The starting design is a 94-residue helical minibinder directed at a bacterial transcriptional coactivator p15 (PC4) C-terminal domain-containing protein. All structures and outcomes described here are computed predictions, not laboratory measurements.

Target sequence: MYSKLRINIKTCFRIGVEVTMAEIKFDIIKNIAVLSEGAKGWKREVNIISWNGRKPKIDIRDWDESHVKMGKGITLSSDELKQLKEVLDQINIDELDID

Starting binder sequence: GLQDLLEIAKELVEILSPVSGDEFIKIIIEKTEELIKEIENTEDKSIATFVKFVARLYGLAALVKMLYPQDEDLVSKSEILMSRIEKAYDEEMN

A model of the two together, with the target as the first chain:
Amino acid sequence: MYSKLRINIKTCFRIGVEVTMAEIKFDIIKNIAVLSEGAKGWKREVNIISWNGRKPKIDIRDWDESHVKMGKGITLSSDELKQLKEVLDQINIDELDID
Amino acid sequence: GLQDLLEIAKELVEILSPVSGDEFIKIIIEKTEELIKEIENTEDKSIATFVKFVARLYGLAALVKMLYPQDEDLVSKSEILMSRIEKAYDEEMN
């Protein structure tokens, strides 16, 4: 086995990352709200996001300041958002005894 | 070989499935499942085919790590899978 035939493992991995980044994209269409601010410039946001060119959805997650890095989030369809709004309209938050 | 990559790809789906309510994660799962089907259906055992599958799988695992740096569990699990992909590559190219 020759080291030249190994195709430089770094090059293989770099190409893999570049292709994946080109195939899996997001576009923040509109910032709806900042719900809270965390450490180091991270913010919990509600946004409208188009994932991979697909029809936009509501998305709730933490983002870094540049909107490059993200926390795990929850993405809602239009129907799910309507249901959430109805549920929230029926809740008395003061009764929930939550932080 | 290809069997190693298949096992790693299936584990990536398993790690991500609990958080599939996140649309970005869901898309990564979809792409990984496409890759799984391609590996399962390939009869081509050439080095070139193996390298292409390695690159795609590594890219999917690395993307999780790069974009979710605050999730210690996902980062750790992704790093383990990336290491296993690297080992599979080294074994095939030796």

Helices 3 and 4 of the binder lie against a target helix that presents I9, C12, F13, V17 and T20. Binder helix 2 covers target I24 and W51, and the loop leading into it runs alongside target G73 and T75. The end of helix 3 and the following loop meet target W42 and the target loop from K69 to K72.

Below, target residues are always identified as such, and all others belong to the binder. Each mutant is built on and compared with the reference, the best design so far, which at first is the starting design.

The first mutation is E23L, in helix 2. E23 rests against target W51, K57 and T75, forming a salt bridge with the lysine and a backbone hydrogen bond to the threonine. Set against the reference, E23L is predicted to underperform. The mutant cannot be placed reliably on the target, so its contacts are unknown. Leucine can offer nonpolar packing but cannot pair with a charge, which makes loss of the salt bridge a likely cause.

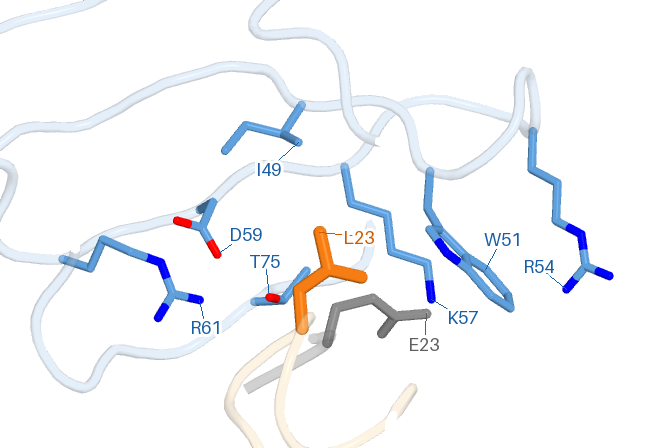
E23L, with the old side chain in gray, the new one in orange, and target residues including W51, K57 and T75 in blue. Each close-up shows one of several predicted models, with close polar atoms joined by dashes; the discussion ignores those that don't recur across predictions.

E23R replaces the same glutamate, the partner of target K57, with a long, positively charged side chain. Predicted binding after E23R deteriorates sharply. Again no dependable complex emerges. Arginine would bring a like charge toward target K57 and R54, and the order of glutamate, then leucine, then arginine fits a site that prefers negative charge.

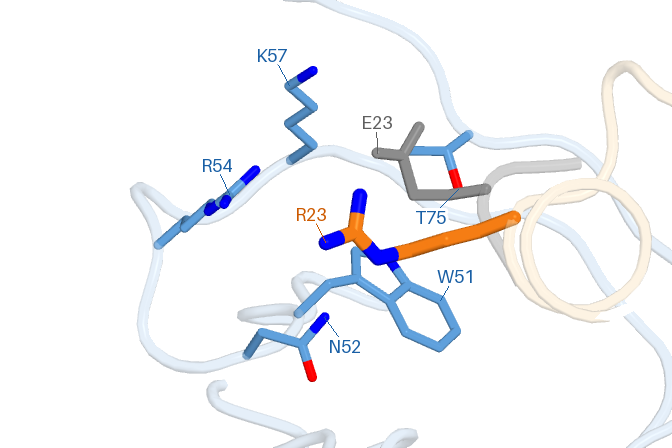
E23R, shown with target W51, N52, R54, K57 and T75.

D22E+N94T lengthens a loop acid and changes the last residue of the chain. D22 forms a salt bridge with target R61 and a hydrogen bond to the backbone of target G73, while N94 has no lasting contact. In the presence of D22E+N94T, modelled binding appears greatly diminished. The binder's position becomes uncertain. Since glutamate keeps the charge, the site may depend on the shorter reach of aspartate, although an effect of N94T cannot be excluded.

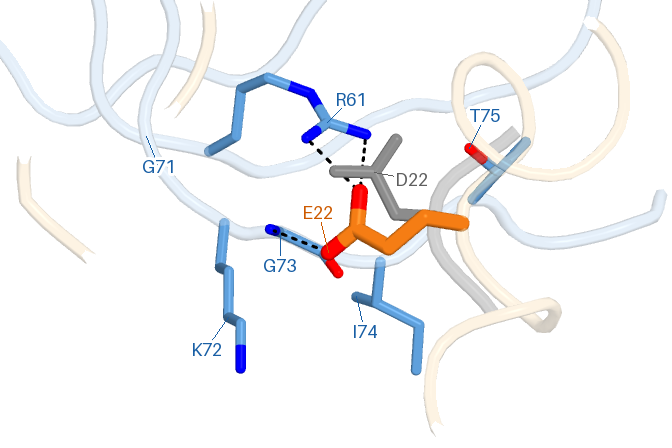
D22E, shown with target R61 and the target segment from G71 to T75.

F24M exchanges an aromatic ring in helix 2 for a flexible, sulfur-containing chain. F24 sits among target I24, W51 and M70. F24M yields a binder that is expected to grip the target far more firmly, and it becomes the reference. M24 keeps those neighbors and also reaches target F26, while M66 gains contact with target M21. Methionine can probably follow the shape of this hydrophobic pocket more closely than a rigid ring can.

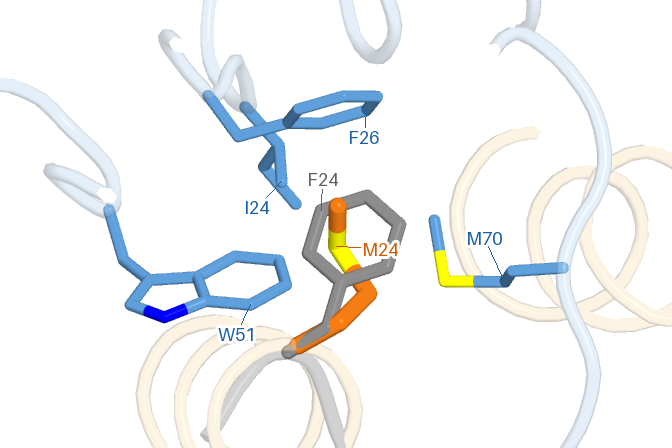
F24M, shown with target I24, F26, W51 and M70.

A55Y+D71W introduces two large aromatic residues. A55, in helix 3, touches target C12, and the loop residue D71 forms a salt bridge with target K72. This pair is predicted to fall far short of the reference. Y55 adds contact with target I15, and W71 still lies against target K72 but without the charge pairing. V19 loses target K72 and V54 loses target C12. The missing salt bridge, crowding at the target helix, or both could be responsible.

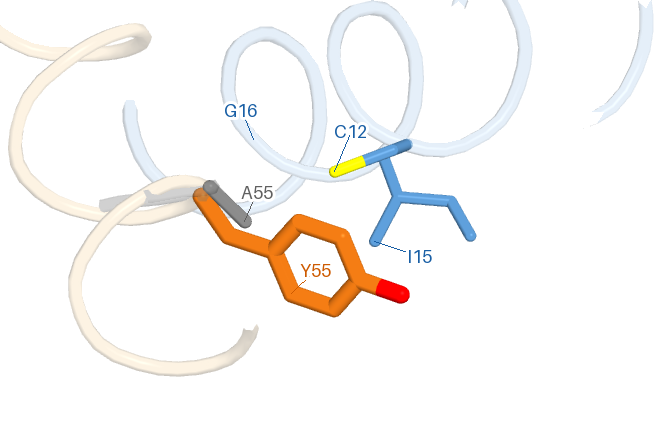
A55Y, shown with target C12, I15 and G16.

I47P+L67A alters two sites in helix 3. I47 makes no persistent contact, whereas L67 leans on target M70 and shares a backbone hydrogen bond with it. Computed binding after I47P+L67A deteriorates greatly. A67 retains the hydrogen bond but not the packing, and M24 loses target F26. P47 stays off the interface, but proline lacks the amide hydrogen used in helical bonding and may disturb the fold, so either mutation could contribute.

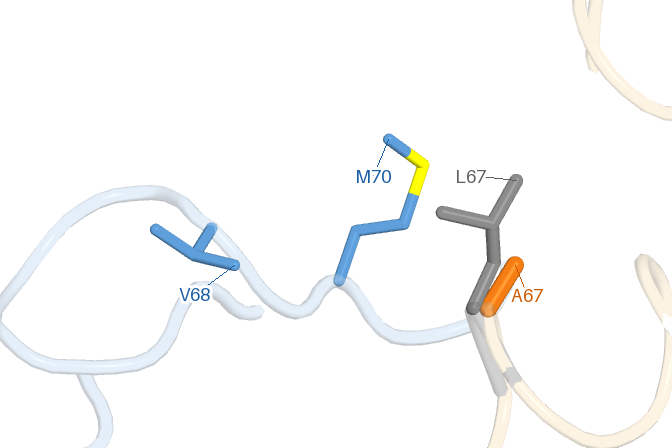
L67A from I47P+L67A, shown with target V68 and M70.

L67A+K87Q combines the same shortening beside target M70 with a change at K87, a helix 4 residue with no regular target partner. With L67A+K87Q present, predicted binding appears much diminished. A67 now only grazes target M70, Q87 finds no partner, and M24 again loses target F26. L67A is not tested alone, but two large losses that share it suggest that the leucine side chain supports this part of the interface.

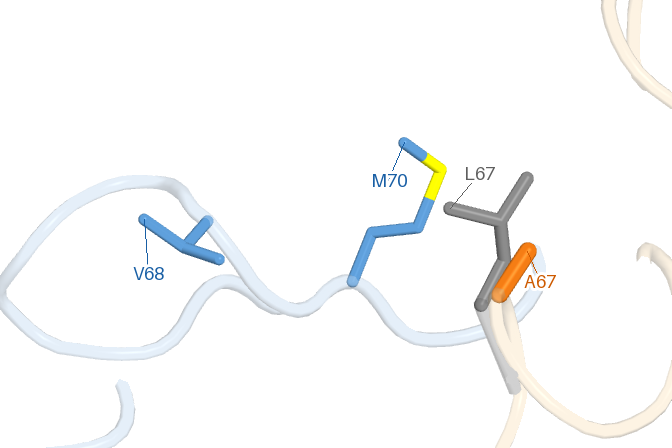
L67A from L67A+K87Q, shown with target V68 and M70.

L63V+Q70R shortens a helix 3 residue that contacts target T20 and I24, and puts a charge on a loop residue lying against target W42. The resulting binder is predicted to hold the target more firmly, and both mutations join F24M in the reference. V63 keeps the old contacts and adds target M21. R70 stays against target W42 and forms a salt bridge with target D62. A closer fit and the new charge pair are both plausible reasons, and this mutant does not separate them.

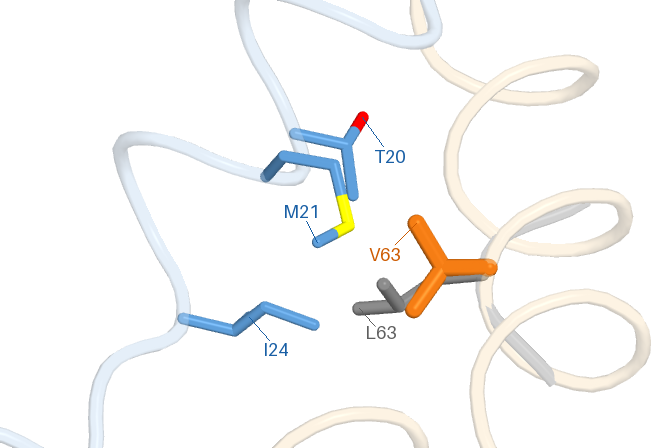
L63V, shown with target T20, M21 and I24.

L67S+R70Q puts a small polar residue in place of the leucine on target M70, and returns the arginine beside target W42 and D62 to glutamine. In the prediction, this combination underperforms the reference. S67 keeps only the backbone hydrogen bond, and Q70 touches target W42 with no salt bridge. M24 loses target F26, as in both alanine mutants. This again suggests a need for nonpolar bulk at position 67, though the reversion may share the cost.

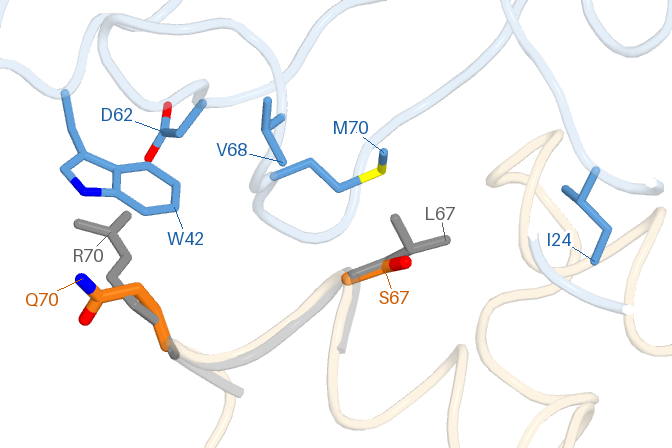
L67S+R70Q, shown with target I24, W42, D62, V68 and M70.

I27M+Y68M places methionine at two interface sites. I27, in helix 2, contacts target I24, W51 and N52, and the loop residue Y68 lies along target M70, G71 and K72. Modelled binding after I27M+Y68M deteriorates. M27 keeps the same partners, but M68 loses target G71 and M24 loses target F26. The broad tyrosine ring may cover the target loop better than a thin chain does, although extra flexibility at position 27 could also matter.

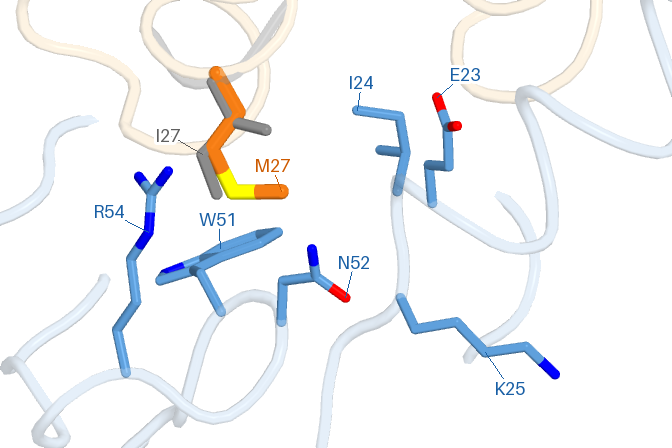
I27M, shown with target residues including I24, W51, N52 and R54.

Y68V changes only the tyrosine that spans target M70 to K72. In its presence, computed binding appears diminished. The valine touches target G71 and K72 but no longer target M70, and M24 loses target I24 and F26. Neither valine nor methionine covers the whole stretch, so the ring probably helps to seat this loop and, indirectly, the nearby pocket.

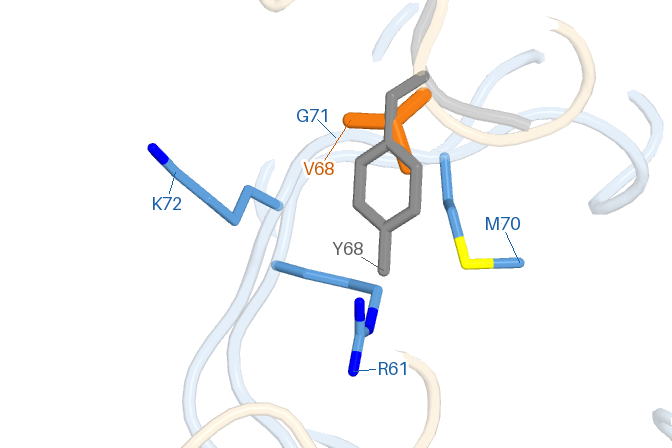
Y68V, shown with target R61, M70, G71 and K72.

Y58I replaces a helix 3 tyrosine that rests on target F13 and V17. It yields a binder expected to grip about as firmly as the reference, and the reference is kept. I58 contacts target I9 and F13. Meanwhile A62 and M82 come into contact with target F13 as V54 and E86 leave it. This nonpolar surface seems to accept a different packing arrangement with little net change.

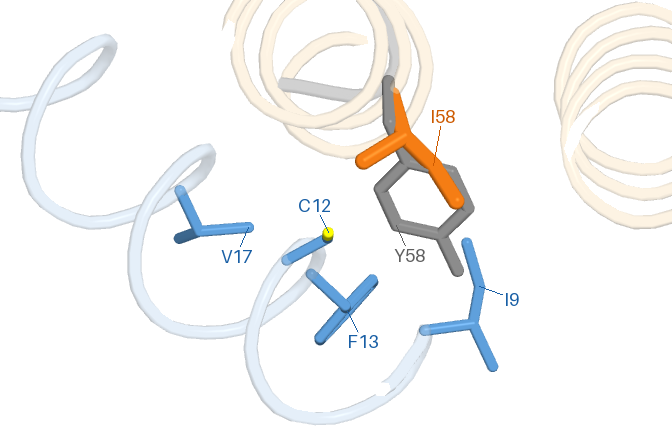
Y58I, shown with target I9, C12, F13 and V17.

G59Y+Y89W enlarges two residues facing the target helix. G59, in helix 3, only brushes target G16, V17 and T20, and Y89, in helix 4, touches target I9. The pair is predicted to rank below the reference. Y59 spreads over target G16, V17, T20, M21 and I24, and W89 over target N8, I9 and C12. However, Y58 loses target V17 and V63 loses target T20. The added bulk may displace existing packing, so wider contact need not mean a better fit.

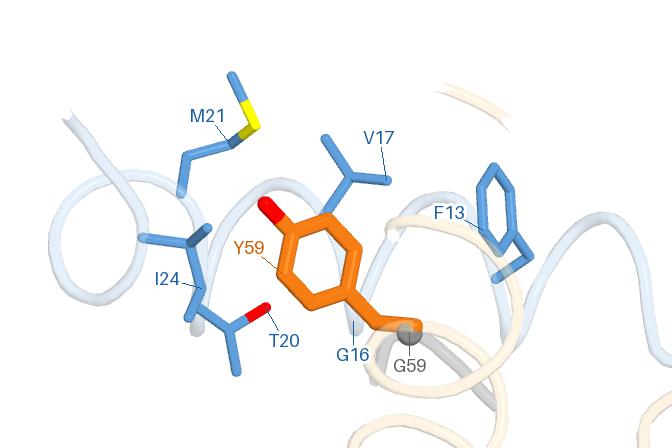
G59Y, shown with target F13, G16, V17, T20, M21 and I24.

K31L+Y58I changes a helix 2 lysine lying against target E23 and I24, together with the tyrosine on target F13 and V17. Predicted binding after K31L+Y58I improves, and both mutations are carried into the reference. L31 touches target E23, I58 touches target I9, and Y68 gains a hydrogen bond to target R61. Because Y58I alone makes little difference on the same background, the gain points to K31L, by itself or in concert with I58. The contacts do not clearly explain it, but leucine may stabilize helix 2.

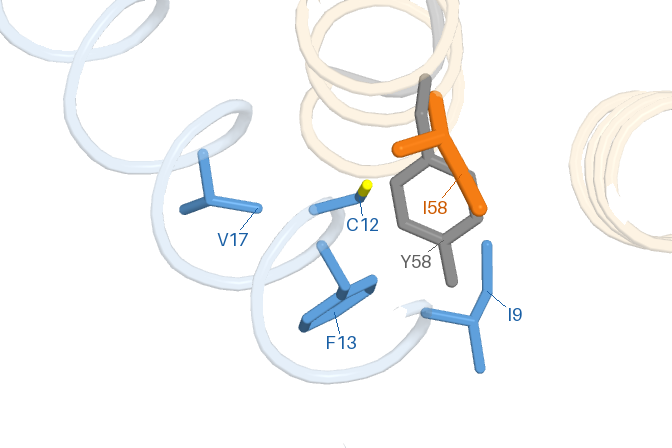
Y58I from K31L+Y58I, shown with target I9, C12, F13 and V17.

D22Y+P69D alters two loops. D22 bonds with target R61 and G73, and P69 rests against target K69. In the presence of D22Y+P69D, modelled binding appears severely diminished. Neither new residue keeps a stable contact, and the backbone hydrogen bonds from G21 and E23 to target T75 disappear. Together with the D22E+N94T result, this suggests that aspartate anchors its whole loop, although removing the rigid proline may add to the loss.

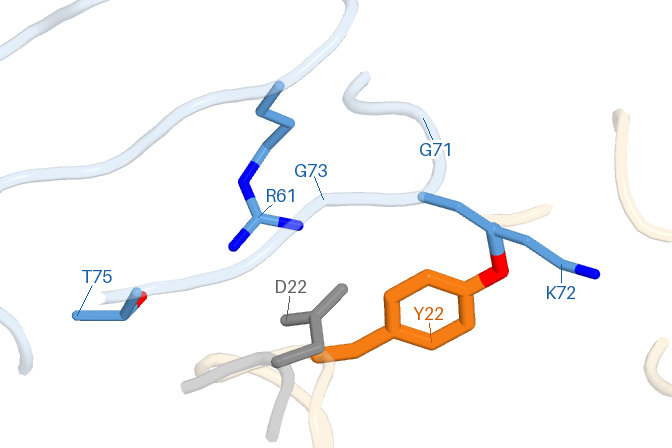
D22Y, shown with target R61, G71, K72, G73 and T75.

R70K keeps the positive charge of the residue that lies on target W42 and pairs with target D62. It yields a binder predicted to hold the target about as firmly, and the reference is unchanged. K70 still touches target W42 but makes no salt bridge, and V51 gains contact with target I7. That particular bridge therefore seems dispensable, at least while a long, positive side chain remains.

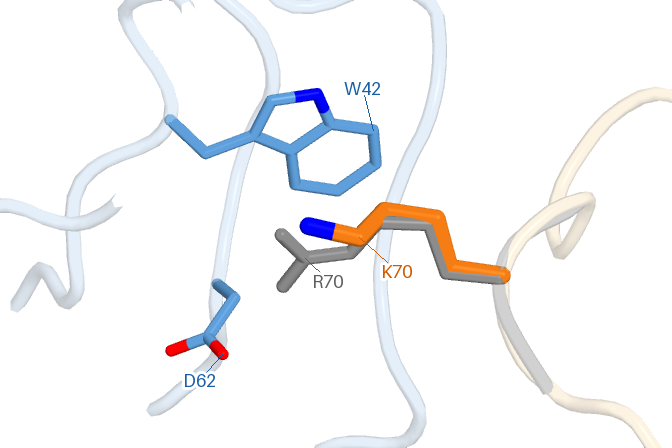
R70K, shown with target W42 and D62.

A55H puts an imidazole ring in place of the alanine facing target C12. Against the reference, A55H is predicted to underperform. H55 touches target C12 and I15, and L60 gains a backbone hydrogen bond to target T20, but V63 loses target V17. As may be true of tyrosine here, the larger side chain probably shifts helices that fit closely around alanine.

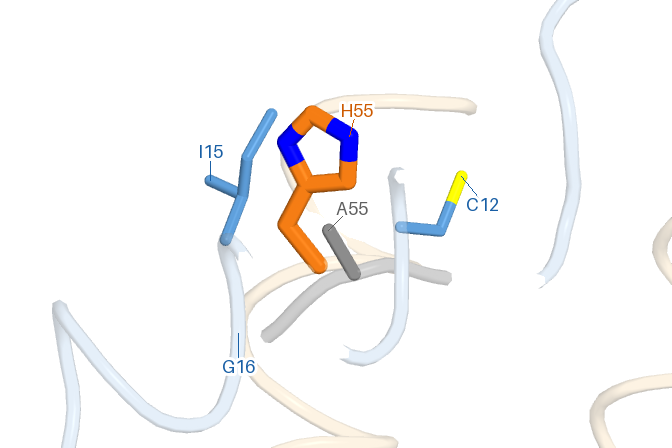
A55H, shown with target C12, I15 and G16.

The best design of the series carries F24M+K31L+Y58I+L63V+Q70R. It is predicted to bind far better than the starting design, and its interface is modelled with confidence.

Final binder sequence: GLQDLLEIAKELVEILSPVSGDEMIKIIIELTEELIKEIENTEDKSIATFVKFVARLIGLAAVVKMLYPRDEDLVSKSEILMSRIEKAYDEEMN

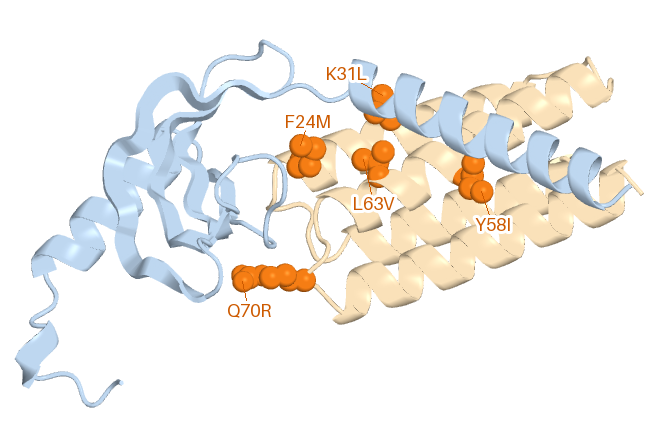
The final complex, with the target in pale blue, the binder in pale orange, and side chains that differ from the start as orange spheres.

For this target, the predictions favor acidic anchors beside a well-fitted hydrophobic patch. A short aspartate at binder position 22 engages target R61 and G73, and glutamate at 23 pairs with target K57, while the adjoining backbone bonds to target T75. Flexible methionine at 24 suits the pocket of target I24, F26, W51 and M70. Along the target loop from M70 to K72, the favored designs keep leucine at 67, tyrosine at 68 and aspartate at 71, and either arginine or lysine at 70 serves against target W42.

Facing the target helix, the predictions favor small residues at 55 and 59, and accommodate isoleucine or tyrosine at 58. Valine at 63 is favored together with R70, and leucine at 31 together with I58. The clearest changes to avoid are removing or reversing the charge at 23, shrinking 68 and adding bulk at 55. Evidence from paired mutations also argues against replacing D22 or D71, shortening L67, enlarging positions 59 and 89 together, and placing proline in helix 3.